# A nanobody against a bacterial pyrophosphokinase

The surface covered by this nanobody lay on bacterial 2-amino-4-hydroxy-6-hydroxymethyldihydropteridine pyrophosphokinase, an enzyme of folate synthesis. It comprised a hydrophobic patch, helical stretches bearing charged side chains, and a loop rich in lysine and arginine. All structures and binding outcomes described here came from computer prediction, not measurement.

Target sequence: MTEIAYIGIGSNVGQPLENCLSAIRLLGEMQGCRIDGRSGFYRTEPVGVEGQEWYVNAAVAITTERSPQHLLEGLLALEKKMGRVRKEKWGPRIIDLDLLIHGKRIIEEEGLIVPHPRMHERRFVLVPMADLAPTLVHPVYGKRMIDLLGACHDNGQDVIPLEEE

Starting nanobody: QVQLVESGGGLVQAGASLRLSCAASGSGLDADFYFMGWYRQAPGKQRELVAAIWVIDSETNYADSVKGRFTISRDRAKNMVYLQMNSLKPEDTAVYYCNFELLLADGDYESWGQGTQVTVSS

Modelled complex:
Amino acid sequence: MTEIAYIGIGSNVGQPLENCLSAIRLLGEMQGCRIDGRSGFYRTEPVGVEGQEWYVNAAVAITTERSPQHLLEGLLALEKKMGRVRKEKWGPRIIDLDLLIHGKRIIEEEGLIVPHPRMHERRFVLVPMADLAPTLVHPVYGKRMIDLLGACHDNGQDVIPLEEE
Amino acid sequence: QVQLVESGGGLVQAGASLRLSCAASGSGLDADFYFMGWYRQAPGKQRELVAAIWVIDSETNYADSVKGRFTISRDRAKNMVYLQMNSLKPEDTAVYYCNFELLLADGDYESWGQGTQVTVSS
Repeated sequence: MTEIAYIGIGSNVGQPLENCLSAIRLLGEMQGCRIDGRSGFYRTEPVGVEGQEWYVNAAVAITTERSPQHLLEGLLALEKKMGRVRKEKWGPRIIDLDLLIHGKRIIEEEGLIVPHPRMHERRFVLVPMADLAPTLVHPVYGKRMIDLLGACHDNGQDVIPLEEE
Repeated sequence: QVQLVESGGGLVQAGASLRLSCAASGSGLDADFYFMGWYRQAPGKQRELVAAIWVIDSETNYADSVKGRFTISRDRAKNMVYLQMNSLKPEDTAVYYCNFELLLADGDYESWGQGTQVTVSS
């Protein structure tokens, strides 16, 4: 069964834009997955933590044959792969991949909640999502991404389109 | 479980070439994020990485001591990994082990072959 899933992507380590681009490429190489589209890239102020480096964020739509559970496992493995310095050495986590929406599925299990439980509160998620899929309806709230963004009161977070990219 | 069978070892003179092969079989080979590679262990020494290749994007990693002389490659359809060893030196003498490592959300899975002896005489 194929569905369209939406993945939130973020990095604030090393070369964040290059990390996001690499993650998108690897997502497209995963078996049973194909990139359908992506948002632009955004620079975003870290939520709730002053002094932390700014993020590069994006959202990606993929066509996938994977269940939410199987897809999440792949995303976590992708994060681990990208954190590898050498075959024998692990570095810090350099990419965050969030399963935001998987078709119309609503799942609430330990370690797997879809739609993502906090996406409606986060401008760094909603801005790229409204860029990518403005009319996509959130399965729980019944509102389009653009409408969720308009209602979002995430004060103090700047989400700025990334220039020259 | 993934099972690994090595072949291609033997005794050769310095400067010669050998090609090692590793056949992988079993469940888990359809996963995205695993690598296969070669380690070697000389008598009295710890096992060390020689070369590795990622299945998803063919990214490779080589020990400094073998760069330019050894080449790792993969045939995904046959689940084979090869190590072409050129310009062999006595220092390359070791048991060579095929290795498989799968990245999982809850820990990693690793498998090893039985090893194949490579001996390089001067």

Residues are numbered sequentially along each chain, not by an antibody scheme. Changes were always made in the binder, on the best design so far, called the baseline.

## CDR3 and the basic loop

The first design made the change E101→Y in CDR3, where the glutamate formed salt bridges with target R84 and K87. The predicted verdict was an equivalent binder, and the baseline stayed. The tyrosine only grazed target W90, suggesting that those salt bridges contributed little net benefit.

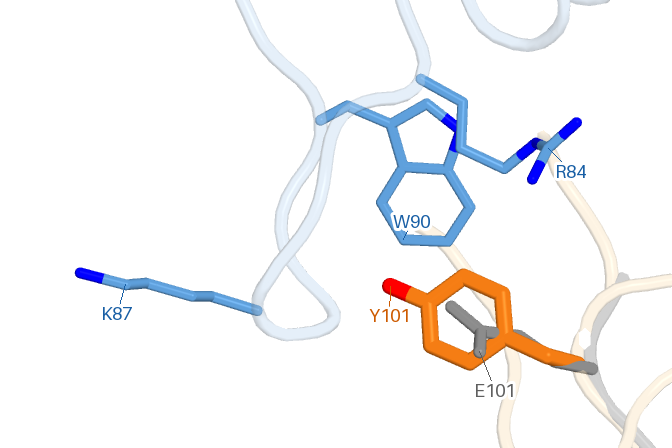
E101→Y near target R84, K87 and W90, with the old side chain gray, the new one orange and target residues blue. Here and below, any dashes link polar atoms that lie close in one sampled model; only those that persist from model to model count as bonds in the text.

The next design combined F35→L, D57→R, L103→D and G107→K. F35 had rested on target R84 and K87, D57 had paired with R25 and K81, L103 had lain against K80, K81 and W90, and G107 had brushed K80. The set was classified as strongly reducing predicted affinity and was dropped. No reliable pose emerged. Added positive charge facing a basic surface and lost hydrophobic packing were plausible, inseparable causes.

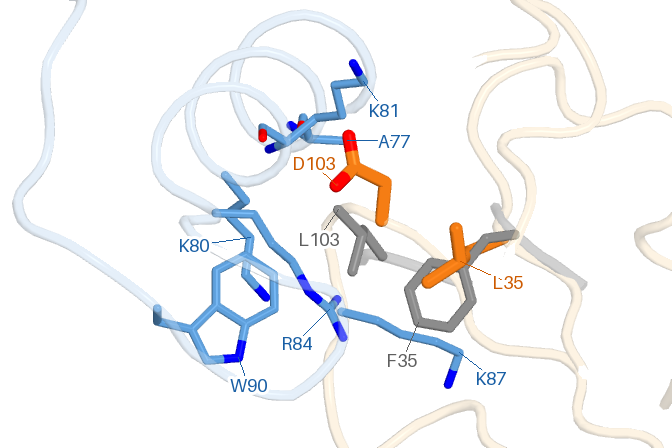
L103→D and F35→L, laid onto the baseline's pose, with target K80, K81, R84, K87 and W90.

D30→S and L103→F altered a CDR1 residue whose backbone hydrogen-bonded to target Q31, along with the leucine beside target W90. Following these changes, modelled binding was greatly impaired, and both were discarded. S30 scarcely reached Q31, F103 met target R84 in place of K81, and binder I56 lost target L26. The bulky ring may have shifted the binder, though the serine could have contributed.

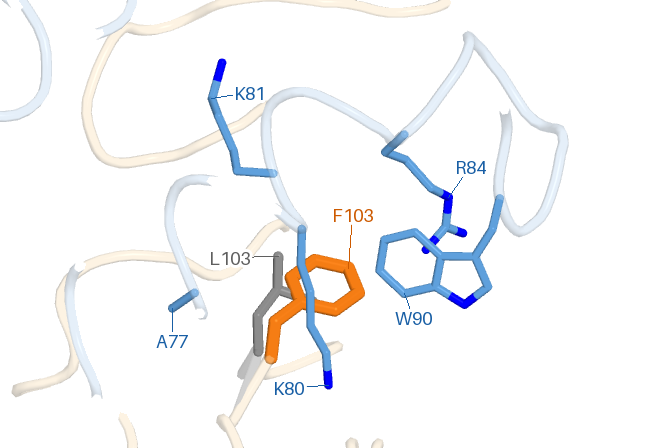
L103→F among target K80, K81, R84 and W90.

N61→V and N99→S replaced one asparagine that skimmed target R86 and K87 and another that hydrogen-bonded to K87. The computed verdict was an equivalent binder, leaving the baseline in place. Neither new residue kept a steady contact, so the N99 hydrogen bond appeared dispensable.

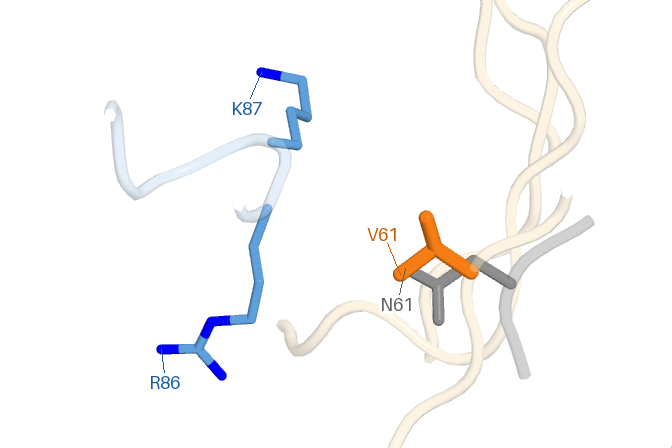
N61→V beside target R86 and K87.

## CDR2 and the lysine contacts

D57→E lengthened the CDR2 acid that bridged target R25 and K81 and leaned on L26. This change was classified as sharply lowering predicted affinity and was rejected. The glutamate kept K81 and L26 but lost the R25 salt bridge, while binder I56 again left L26. One extra methylene probably displaced the loop despite the conserved charge.

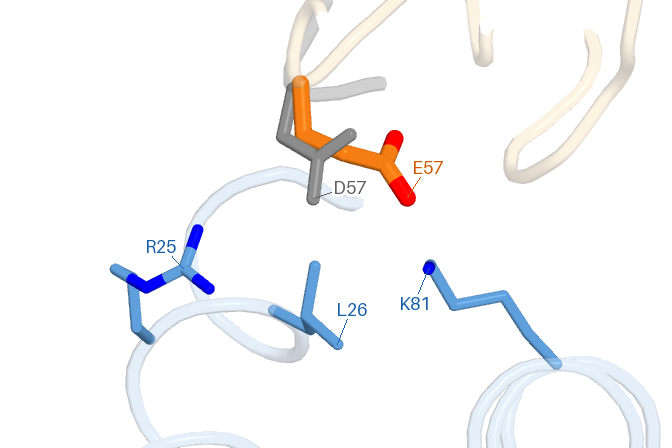
D57→E with target R25, L26 and K81.

G107→V added a side chain where CDR3 lightly touched target K80. Following this change, predicted binding was essentially unchanged, and it was not kept. The valine found no lasting partner, although the backbone of binder D106 gained a hydrogen bond to K80. The loop apparently accommodated the branch without profiting from it.

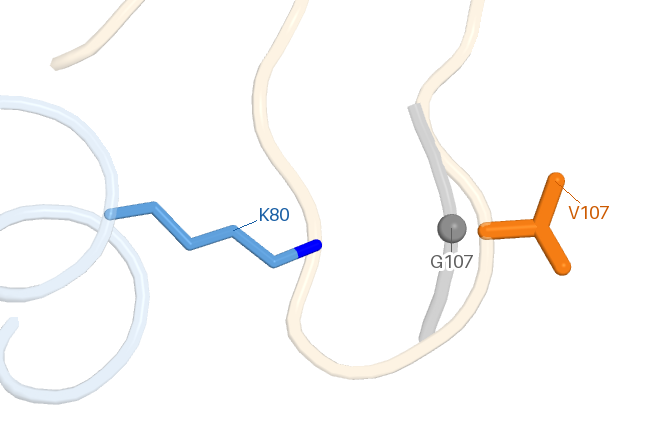
G107→V near target K80.

F35→L and N61→E changed the ring lying on target R84 and K87 and the asparagine at the fringe of R86 and K87. The predicted verdict was an improved binder, which became the baseline. L35 retained only K87, while E61 settled against R86 and K87 and hydrogen-bonded to the K87 backbone. Binder I56 also gained target K81. An acid plausibly suited this basic loop, but neither change was tested alone.

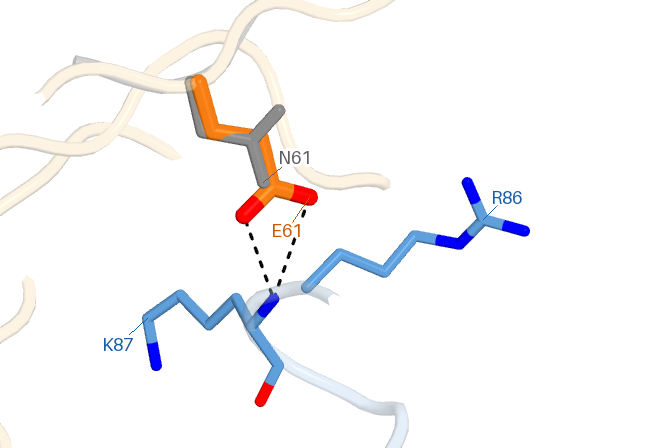
N61→E against target R86 and K87.

Another design combined D30→N, A31→T, W54→R and D108→V. Binder D30 and A31 had bordered target Q31, W54 had covered K81 and R84, and D108 had formed a salt bridge with K80. The combination was classified as severely reducing predicted affinity and was abandoned. It yielded no dependable pose. Arginine facing basic residues may have been repelled, and removing the acid may have compounded this.

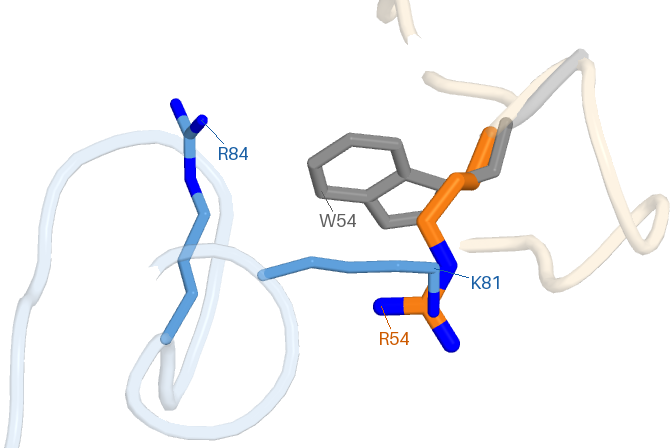
W54→R, laid onto the baseline's pose, with target K81 and R84.

## CDR1 and CDR3 along the helices

D32→Y and D108→T removed two acids. D32 had touched target M30, hydrogen-bonded to the Q31 backbone and paired with R66, while D108 had paired with K80. Following these changes, modelled binding was impaired, and the baseline stood. Y32 spread across target M30, Q31, R66, H70 and G74, but T108 had no stable contact. Binder G107 gained a backbone hydrogen bond to K80, whereas I56 lost L26 and K81. Broader packing seemingly failed to repay the lost salt bridges.

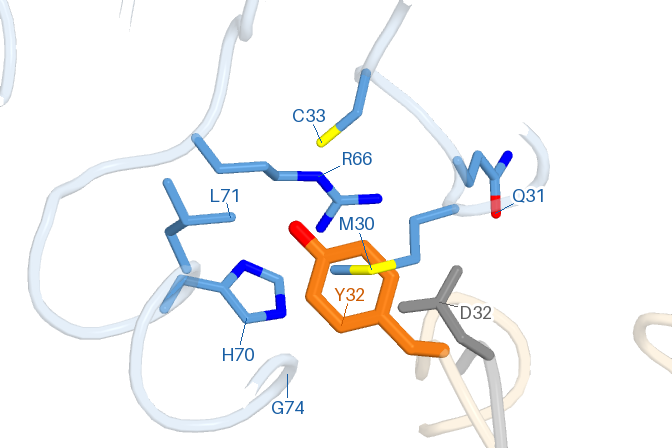
D32→Y with target M30, Q31, R66, H70 and G74.

D30→G, I56→V, L103→I and D106→Y came together. D30 had bonded to target Q31, I56 had contacted L26, E29 and K81, L103 had contacted K80, K81 and W90, and D106 had no steady partner. The computed verdict was an improved binder, and all four were carried forward. G30 barely met Q31, V56 kept L26 and E29, I103 lay against A77, K80 and W90, and Y106 reached L76. Binder F33 traded target K81 for L26 and A105 gained E73, while L35 lost K87 and D57 lost L26. New hydrophobic packing may have outweighed the losses, though no single change could be credited.

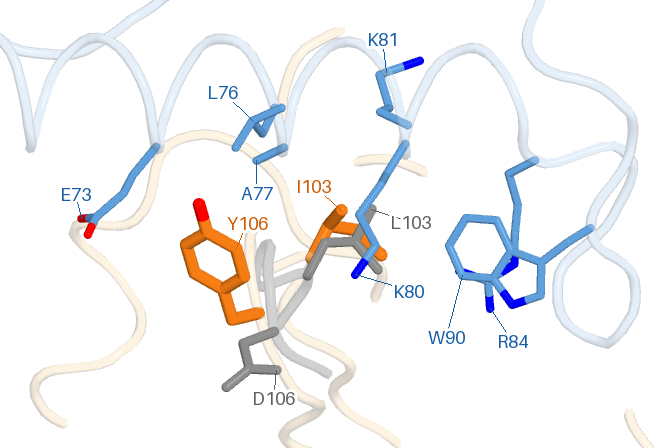
L103→I and D106→Y with target L76, A77, K80 and W90.

E101→D shortened the acid paired with target R84 and K87. It was classified as neutral for predicted affinity and was not adopted. The aspartate kept both salt bridges, while binder L35 regained both target residues and F33 regained K81. As with tyrosine earlier, the position appeared tolerant.

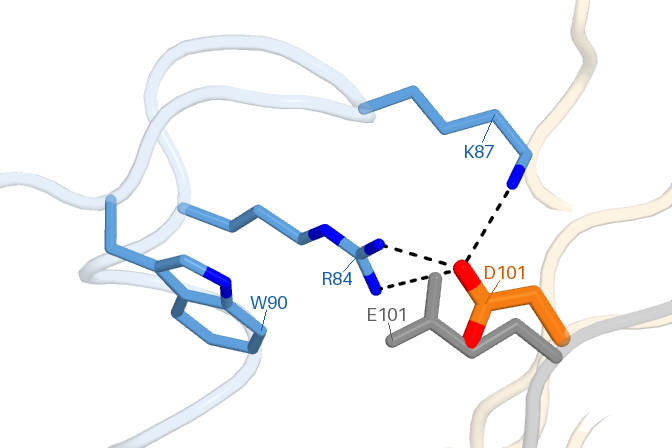
E101→D with target R84, K87 and W90.

L102→A trimmed a CDR3 residue with no steady target contact. Following this change, predicted binding improved, giving a new baseline. The alanine made no steady contact either, but binder F33 gained target K81 and Y106 gained E73. Direct contacts could not explain the result; the loop may have settled differently.

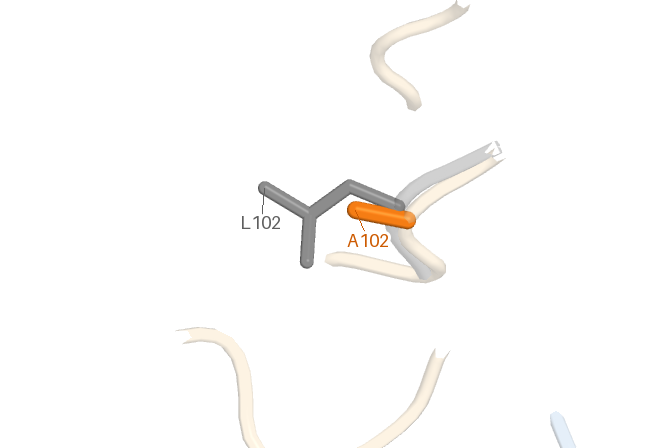
L102→A, with no target residue close enough to be drawn.

## The hydrophobic patch and its rim

W54→R and A105→K replaced the tryptophan on target K81 and R84 and the alanine against E73 and L76. The predicted verdict was a heavily impaired binder, which was set aside. No convincing pose was found, as in the earlier design containing W54→R. That recurrence cast suspicion on the arginine, although lysine might also have crowded the target helix.

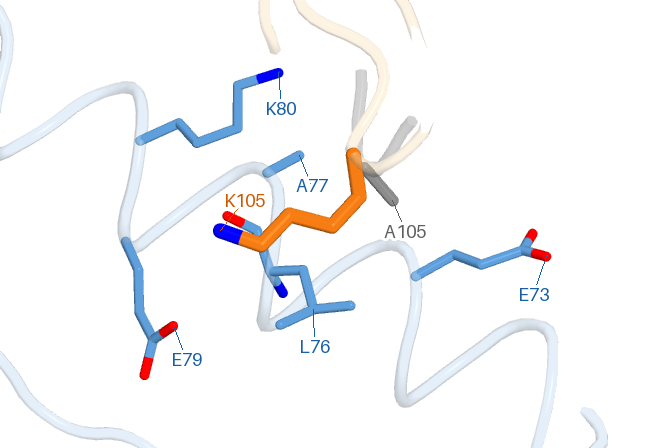
A105→K, laid onto the baseline's pose, near target E73, L76 and K80.

F33→Y and E101→M altered the ring nestled among target L26, M30, A77, L78 and K81, and the acid paired with R84 and K87. The pair was classified as reducing predicted affinity and was not retained. Y33 kept those neighbors and hydrogen-bonded to the L26 backbone. M101 exchanged its salt bridges for packing on R84 and W90, while binder I103 lost W90. Since E101→Y had been tolerated, burying a hydroxyl or displacing I103 seemed likelier causes than the lost charge.

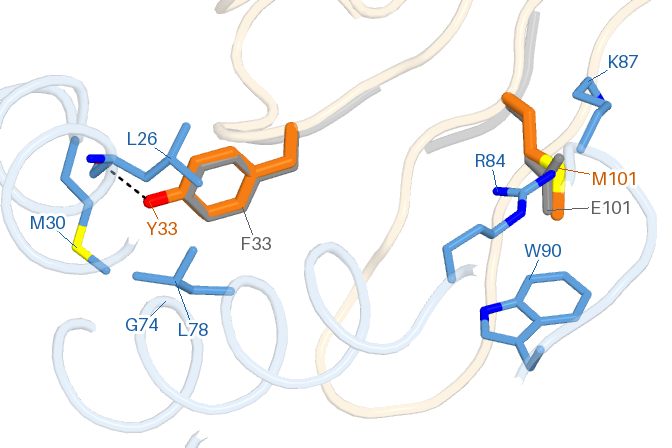
F33→Y and E101→M with target L26, M30, L78, R84, K87 and W90.

D57→R reversed the charge of the residue paired with target K81. Following this change, modelled binding was impaired, so the baseline was kept. The arginine lay against target L26 and close to the similarly charged R25. Binder E59 paired with K81 and I103 touched it, but V56 lost L26 and Y39 lost its packing on K87. Repulsion probably contributed, and the earlier glutamate result suggested that length mattered too.

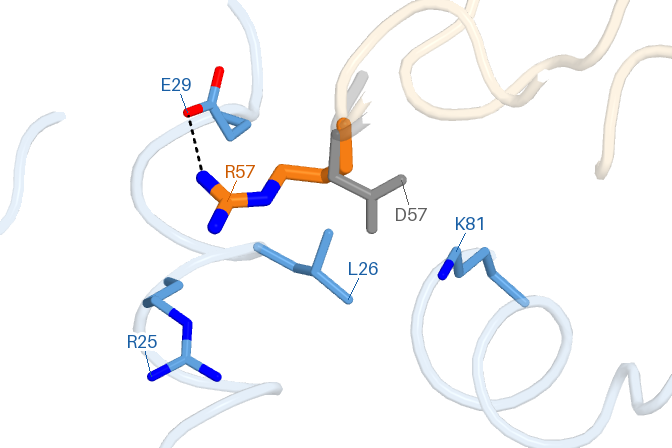
D57→R with target R25, L26, E29 and K81.

## The whole interface

The best design carried D30→G, F35→L, I56→V, N61→E, L102→A, L103→I and D106→Y. It was predicted to bind far better than the starting nanobody, with a confidently modelled interface.

Final nanobody: QVQLVESGGGLVQAGASLRLSCAASGSGLGADFYLMGWYRQAPGKQRELVAAIWVVDSETEYADSVKGRFTISRDRAKNMVYLQMNSLKPEDTAVYYCNFEAILAYGDYESWGQGTQVTVSS

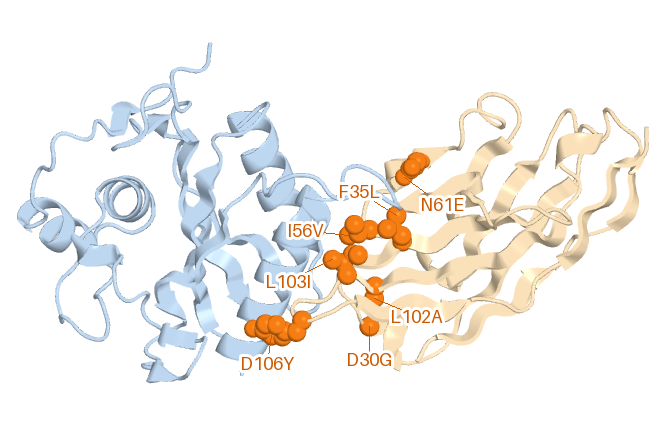
The final complex, with the target pale blue, the binder pale orange and side chains that differ from the start as orange spheres.

The predictions favored a hydrophobic center surrounded by acids. Binder F33 and V56 covered the patch around target L26, and every design that lost the contact between binder position 56 and L26 fared worse. Binder W54 lay across target K81 and R84, I103 met K80 and W90, and A105 and Y106 covered E73 and L76. Around them, binder D32, D57 and D108 paired with target R66, K81 and K80, respectively, while E61 and framework Y39 held the loop at K87.

The clearest single-position preference was aspartate at binder position 57, over both glutamate and arginine. Alanine was favored over leucine at 102, while 61, 99, 101 and 107 tolerated some variation. On evidence from combined changes, the predictions argued against arginine at 54, lysine at 105, tyrosine at 33, an aromatic or acidic residue at 103, and removing the acids at 32 and 108.